Recognition of a bacterial cytoplasmic protein by an antibody Fv

A single glycine linked two helical stretches at the binding site, with leucines on either side. Having no side chain, glycine leaves its backbone unusually accessible. The target was a bacterial cytoplasmic protein, possibly one domain of it, and the binder was an antibody Fv.

Target sequence: MENNQQHLLEKLANTKMPYGKYKGKYLIDLPEHYIVWYHNKGFPSGKFGEMLHLVYEIQLNGLEGLVRKLRE

Starting design: VH: EVQLVESGGGLVQPGGSLRLSCAASGFTFSDYHMNWVRQAPGKGLEWVGQILKKNYGYTTHYAESVKGRFTISRDDSKNSLYLQMNSLKTEDTAVYYCARTDNKEGGLDYWGQGTTVTVSS VL: DIVMTQTPLSLSVTPGQPASISCKSSQSVLLRGLFNLFNWVLQKPGQSPQRLIYEALNDFSGVPDRFSGSGSGTDFTLKISRVEAEDVGVYYCMQSYNLYTFGQGTKLEIK

Predicted complex (target, then binder):
């Protein structure tokens, strides 16, 4: 519920891309065009894919600053 | 300094057309969704529509009261937002504001000074 | 459409006294249980609107500390602990969850 979503958000804020061209970048800092590409093609399954979906929603609504405040 | 300046308002007859412009400065215009909001004389604020930034394909959304009559566009090379208003009605009489969607904390963070449209026979 | 309902529609307040404005939305504006897509906007006399509070849970950025926002989901409150003459104007709540809609406005006047 809210605790689970808050934990997902906190984990997302501190997770870095584990592979590819953007390896090592925080998920919230991934380029918008890349996240839009995932949205159009489908996000990966599992928790990682759910974090990317949440990044898409955060970026669309201009909420990145709120998420960056959760970074350790 | 972020600035938004609307222009193109005036007096127009019902059924007529008018094109509003909003000139932006002090920020990277292409990084922001943009909105039109209007205020009829003595009334509250009414959102008119938005156009998303380039990375979201410039998708537009409209309030039902203007859908099919108004068209929002932008030209990022000119830092400009536009509102084409067709088939104008007396209820479209208002001050029209352009407003920027914040890309850090959300909401409409900067507003222009407005331009007045009067639809009257 | 999400309807935003403000109460009261008008307030007359003695300087230095508190003020409170309520806004209720017809549907929850809480994205994923995480973000209230809700703001307060102030329009001072003769001026264009200006952002007062973004996201109901966020600190006021550039706004005097006598202003505070609270609430979540469907019920939101703006409080001014001590009203000053510069606070006069019309206060609008606004949702950004599904497109944008504003409340009717609350006119704040000095008594």

All structures and binding effects described here were computed, and would need experiments to confirm them. HC and LC mark the binder's heavy and light chains, and residues without either prefix belong to the target. Numbering is sequential along each chain and follows no antibody scheme. Each step was compared with the baseline, the best design up to that point.

In step 1, with HC H33F + LC F35S in place, predicted binding was stronger than for the starting design. In CDR-H1, the histidine's hydrogen bond to the L60 backbone gave way to phenylalanine packing against that leucine, a natural nonpolar pairing. In CDR-L1, LC F35 had contacted L9, I58, L63 and L66, whereas serine reached only L63. Neither substitution could be credited alone, and both entered the baseline.

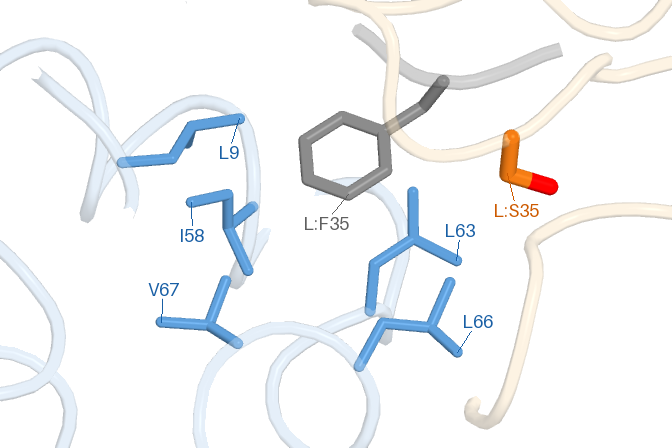
LC F35S is shown with the old side chain in gray, the new in orange, and target L9, I58, L63, L66 and V67 in blue. Each close-up shows one of several predicted models, with close polar atoms joined by dashes; a bond that most other predictions lack is treated as absent in the text.

In step 2, LC S35F appeared to impair predicted binding severely. The restored ring reached L9 and L66 again, but LC L31 and LC L37 lost N61, and LC L34 lost L66. The ring may have displaced its neighbors in this setting, although the contacts hardly explained so large a penalty. Serine was retained.

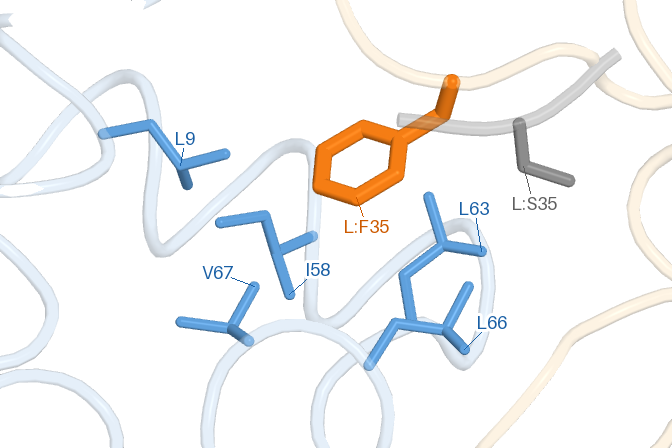
LC S35F is shown with target L9, I58, L63, L66 and V67.

In step 3, the model indicated that HC F33H + LC L34I greatly weakened the interface. Histidine only grazed L60, and isoleucine kept L9 while losing the leucine's contacts with I58 and L66. Reduced nonpolar packing at both positions was a plausible cause, and the baseline stood.

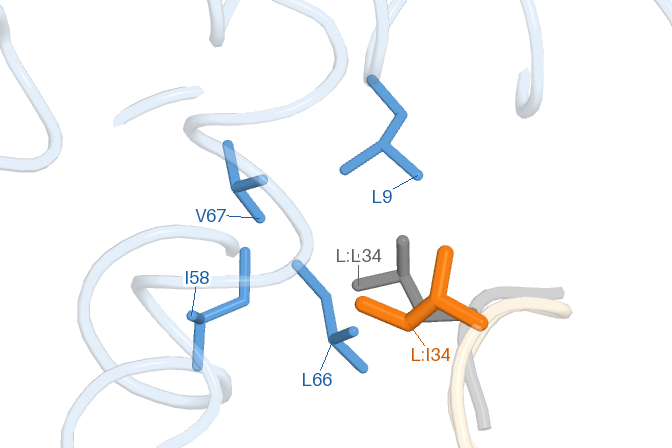
LC L34I is shown with target L9, I58, L66 and V67.

When HC F33H + HC K53S + HC E105Y was introduced in step 4, predicted binding was sharply weakened. Packing between HC position 33 and L60 faded again, and serine in CDR-H2 removed the lysine's salt bridge to E32. The CDR-H3 tyrosine offered little in return, merely brushing the G62 region as glutamate had. None was kept.

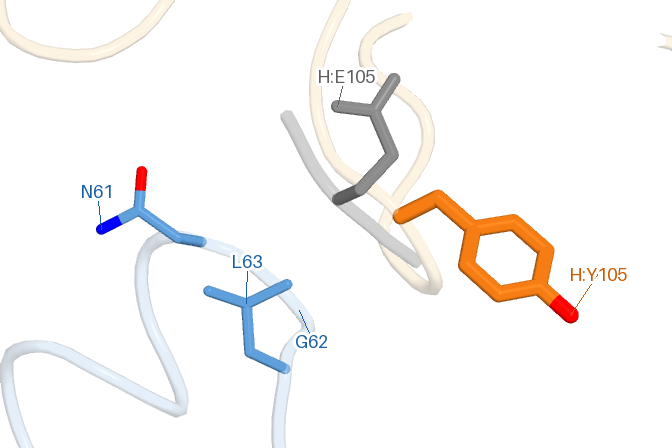
HC E105Y is shown with target N61, G62 and L63.

In step 5, with HC K53R + HC Y56H + HC G106T in place, modelled binding was far weaker than for the baseline. The lysine had paired with E32, the tyrosine had covered target E32, V36, Y56 and L60, and the glycine had lain near N61. The discarded variant could not be placed reliably, so its contacts offered no explanation.

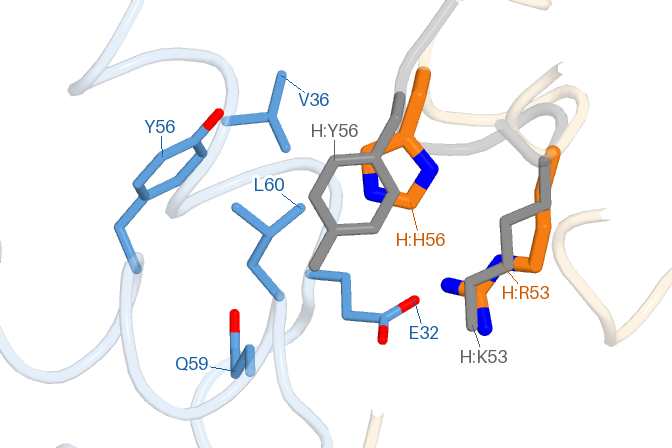
HC Y56H + HC K53R is laid onto the earlier pose, beside target E32, V36, Y56, Q59 and L60.

In step 6, HC E105Y + LC S35F + LC L37M appeared to impair computed binding. The pose shifted, letting CDR-H3 form backbone hydrogen bonds with G62 and G65 while the tyrosine lay against G65 and L66. Phenylalanine added L9 and L66, and methionine added L63. Contacts from HC Y56 to target Y56, LC L31 to N61 and LC R32 to Q5 disappeared, perhaps outweighing those gains. The baseline was unchanged.

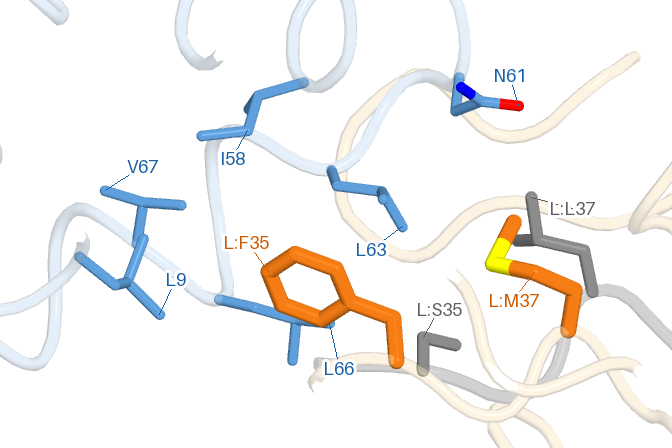
LC S35F + LC L37M is shown with target L9, I58, N61, L63, L66 and V67.

In step 7, the model indicated that HC K104H + LC R32T + LC L34G greatly weakened the interface. The lysine had made only glancing contacts, but LC R32 had formed a salt bridge with E57, and LC L34 had rested against L9, I58 and L66. Removing both charge and nonpolar bulk from CDR-L1 was probably costly, though no dependable pose emerged to show it. The variant was dropped.

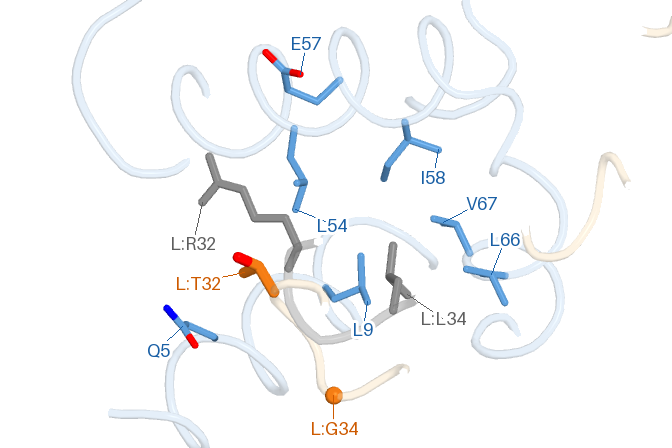
LC R32T + LC L34G is shown with target Q5, L9, L54, E57, I58, L66 and V67.

When HC T101R was introduced in step 8, predicted binding improved. Threonine at this CDR-H3 position had made no lasting contact, whereas arginine hydrogen-bonded to the L60 backbone, and LC L31 gained contact with L63. The long side chain presumably carried a donor to a carbonyl beyond threonine's reach. This substitution joined the baseline.

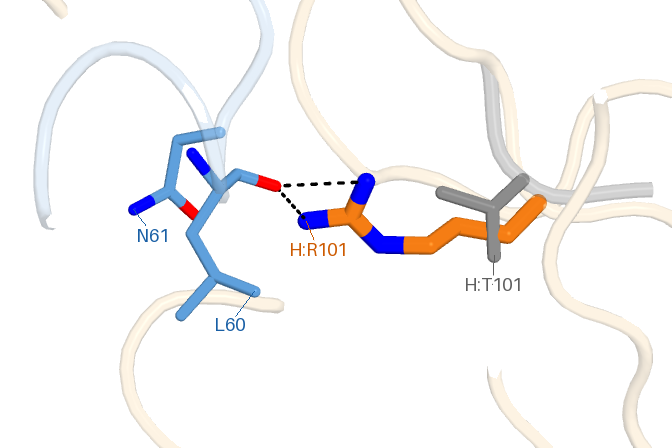
HC T101R is shown with target L60 and N61.

In step 9, with HC F33H in place, predicted binding was weaker than for the baseline. Histidine scarcely met L60, and HC E105 lost a backbone hydrogen bond to N61, although HC Y56 gained a bond to the L60 backbone. This isolated change suggested that a nonpolar ring suited the leucine better than a polar one. Phenylalanine stayed.

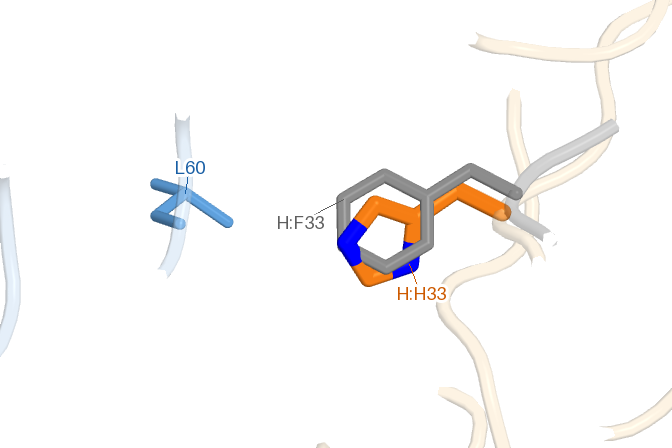
HC F33H is shown with target L60.

In step 10, HC K53S + HC E105Y + LC S35F appeared to improve modelled binding, and all three were carried forward. The E32 salt bridge was lost and the pose shifted. Where glutamate had made a backbone hydrogen bond with N61, tyrosine made one with G62 and laid its side chain against G65, L66 and K69. HC N103 and HC K104 gained backbone bonds to E64 and G62, respectively, while LC F35 extended from L63 to L9, I58 and L66. Each substitution had previously appeared in a losing variant, so context evidently mattered. HC R101, which now also touched G62, may have supported the new arrangement.

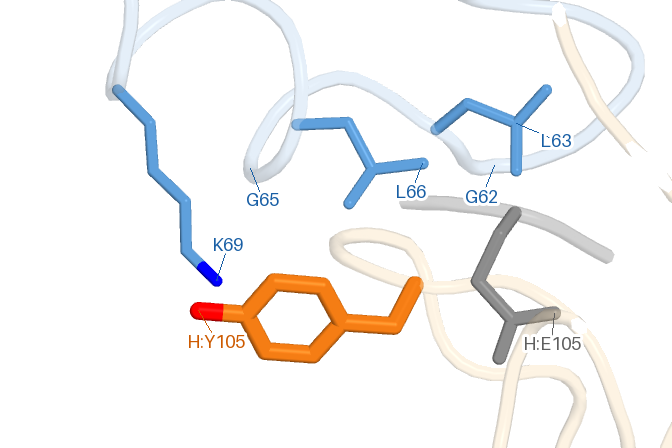
HC E105Y is shown with the old binder laid onto the new pose, beside target G62, L63, G65, L66 and K69.

In step 11, the model indicated that HC S53R + HC G106T + LC L31S greatly weakened the interface. Arginine restored a salt bridge to E32, and the LC serine gave up only faint contacts. Threonine, however, pressed against N61 in place of the glycine's backbone bond to G62, and the bonds just gained by HC N103 and HC K104 vanished. A branched side chain may have obstructed the close approach of the two backbones. The baseline held.

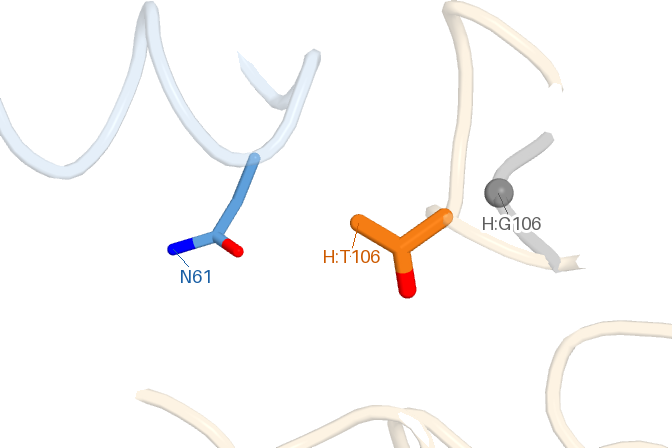
HC G106T is shown with the old binder laid onto the new pose, beside target N61.

When HC F33R + LC L31V + LC R32S was introduced in step 12, predicted binding was severely weakened. LC L31 had been peripheral, but the other substitutions removed the ring on L60 and the positive charge paired with E57. Those losses were likely causes, though the variant's pose was too uncertain to interpret. It was set aside.

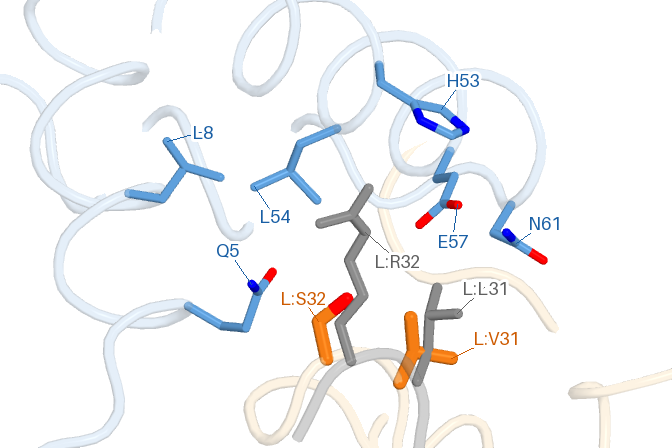
LC R32S + LC L31V is laid onto the earlier pose, beside target Q5, L8, H53, L54, E57 and N61.

In step 13, with HC R101T + LC R32K in place, computed binding was far weaker than for the baseline. Threonine lost the arginine's hold on L60 and G62, and the CDR-H3 backbone bonds to E64 disappeared. Lysine preserved the E57 salt bridge but not the hydrogen bond to Q5. Step 8 suggested that the HC change contributed, without excluding a cost from the lysine. Both arginines remained.

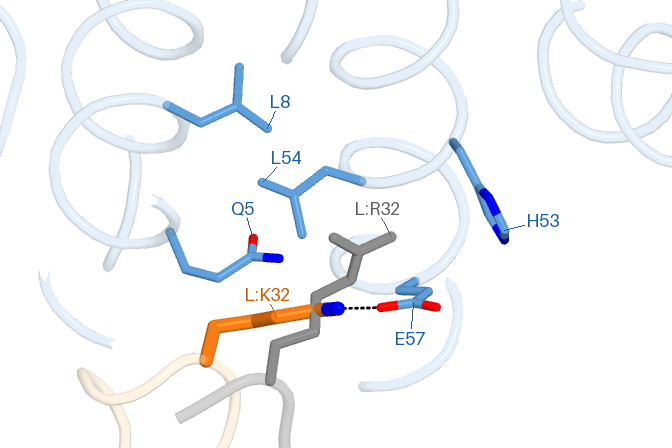
LC R32K is shown with target Q5, L8, H53, L54 and E57.

In step 14, HC L52P + LC R32S + LC L34I appeared to impair predicted binding. Proline removed a marginal CDR-H2 contact with L60. Serine lost the E57 salt bridge and only skimmed Q5 and L54, while isoleucine kept Q5 and L9 but lost Q6 and L54. A looser CDR-L1 fit was a reasonable explanation, and none was adopted.

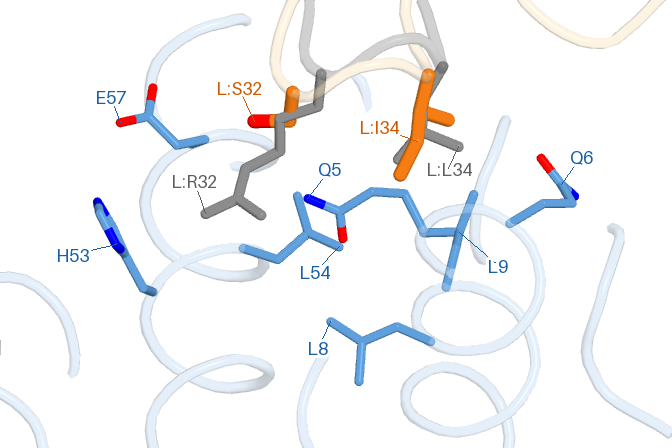
LC L34I + LC R32S is shown with target Q5, Q6, L8, L9, H53, L54 and E57.

In step 15, the model indicated that HC Y56V weakened the interface. Tyrosine had spanned E32, V36 and L60, whereas valine reached only V36. Neighboring HC N55 also lost its hydrogen bond and packing with E32. Valine seemed too short to bridge the two target helices, and tyrosine was retained.

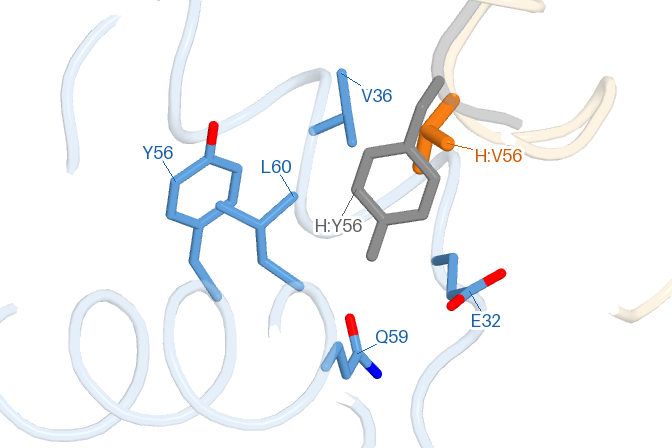
HC Y56V is shown with target E32, V36, Y56, Q59 and L60.

When HC Y105D + LC E55D was introduced in step 16, predicted binding was weakened. The HC aspartate kept the G62 backbone bond and the L66 contact but lost G65 and K69. In CDR-L2, the shorter acid still touched L66. Loss of the tyrosine's broad surface was the more visible explanation, although it was not tested alone. Neither was kept.

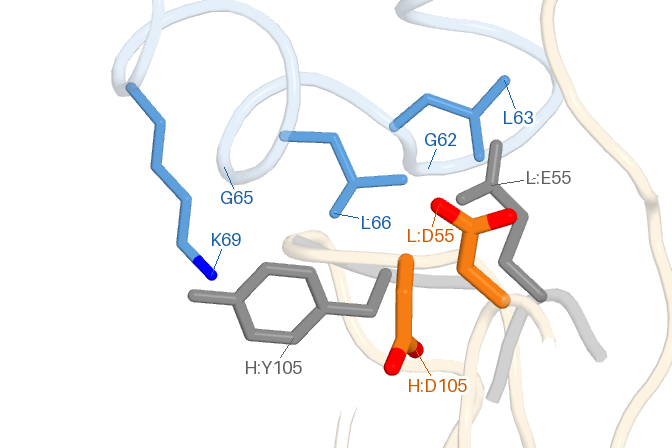
HC Y105D + LC E55D is shown with target G62, L63, G65, L66 and K69.

The best design overall came from step 10 and was predicted to bind far better than the start. It carried HC H33F + HC K53S + HC T101R + HC E105Y, with the LC back at its starting sequence.

Final design: VH: EVQLVESGGGLVQPGGSLRLSCAASGFTFSDYFMNWVRQAPGKGLEWVGQILSKNYGYTTHYAESVKGRFTISRDDSKNSLYLQMNSLKTEDTAVYYCARRDNKYGGLDYWGQGTTVTVSS VL: DIVMTQTPLSLSVTPGQPASISCKSSQSVLLRGLFNLFNWVLQKPGQSPQRLIYEALNDFSGVPDRFSGSGSGTDFTLKISRVEAEDVGVYYCMQSYNLYTFGQGTKLEIK

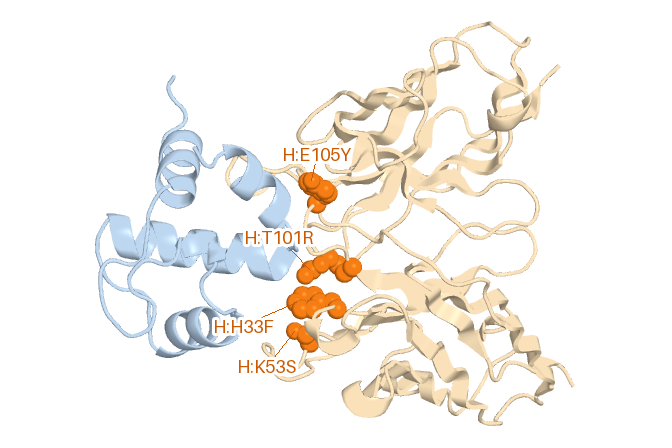
The final complex is shown with the target in pale blue, the binder in pale orange, and side chains that differ from the start as orange spheres.

Taken together, the predictions favored a binder that paired its backbone with the stretch from G62 to G65 and covered the flanking leucines. Around L60, they favored a nonpolar ring at HC 33, a large aromatic at HC 56 and the long hydrogen-bond donor arginine at HC 101. The backbone pairing ran from HC 103 to HC 106, with glycine at its end and tyrosine at HC 105 extending toward K69. On the LC, the preferred designs had arginine at position 32 facing E57 and leucine at 34 against L9.

Tyrosine at HC 105 and phenylalanine at LC 35 were favored only together, alongside HC R101 and HC S53, and in that setting a salt bridge to E32 was dispensable. The predictions argued against histidine at HC 33, valine at HC 56 and threonine at HC 101. Less directly, since these came in combinations, they also disfavored adding bulk at HC 106, shortening LC R32 and replacing LC L34.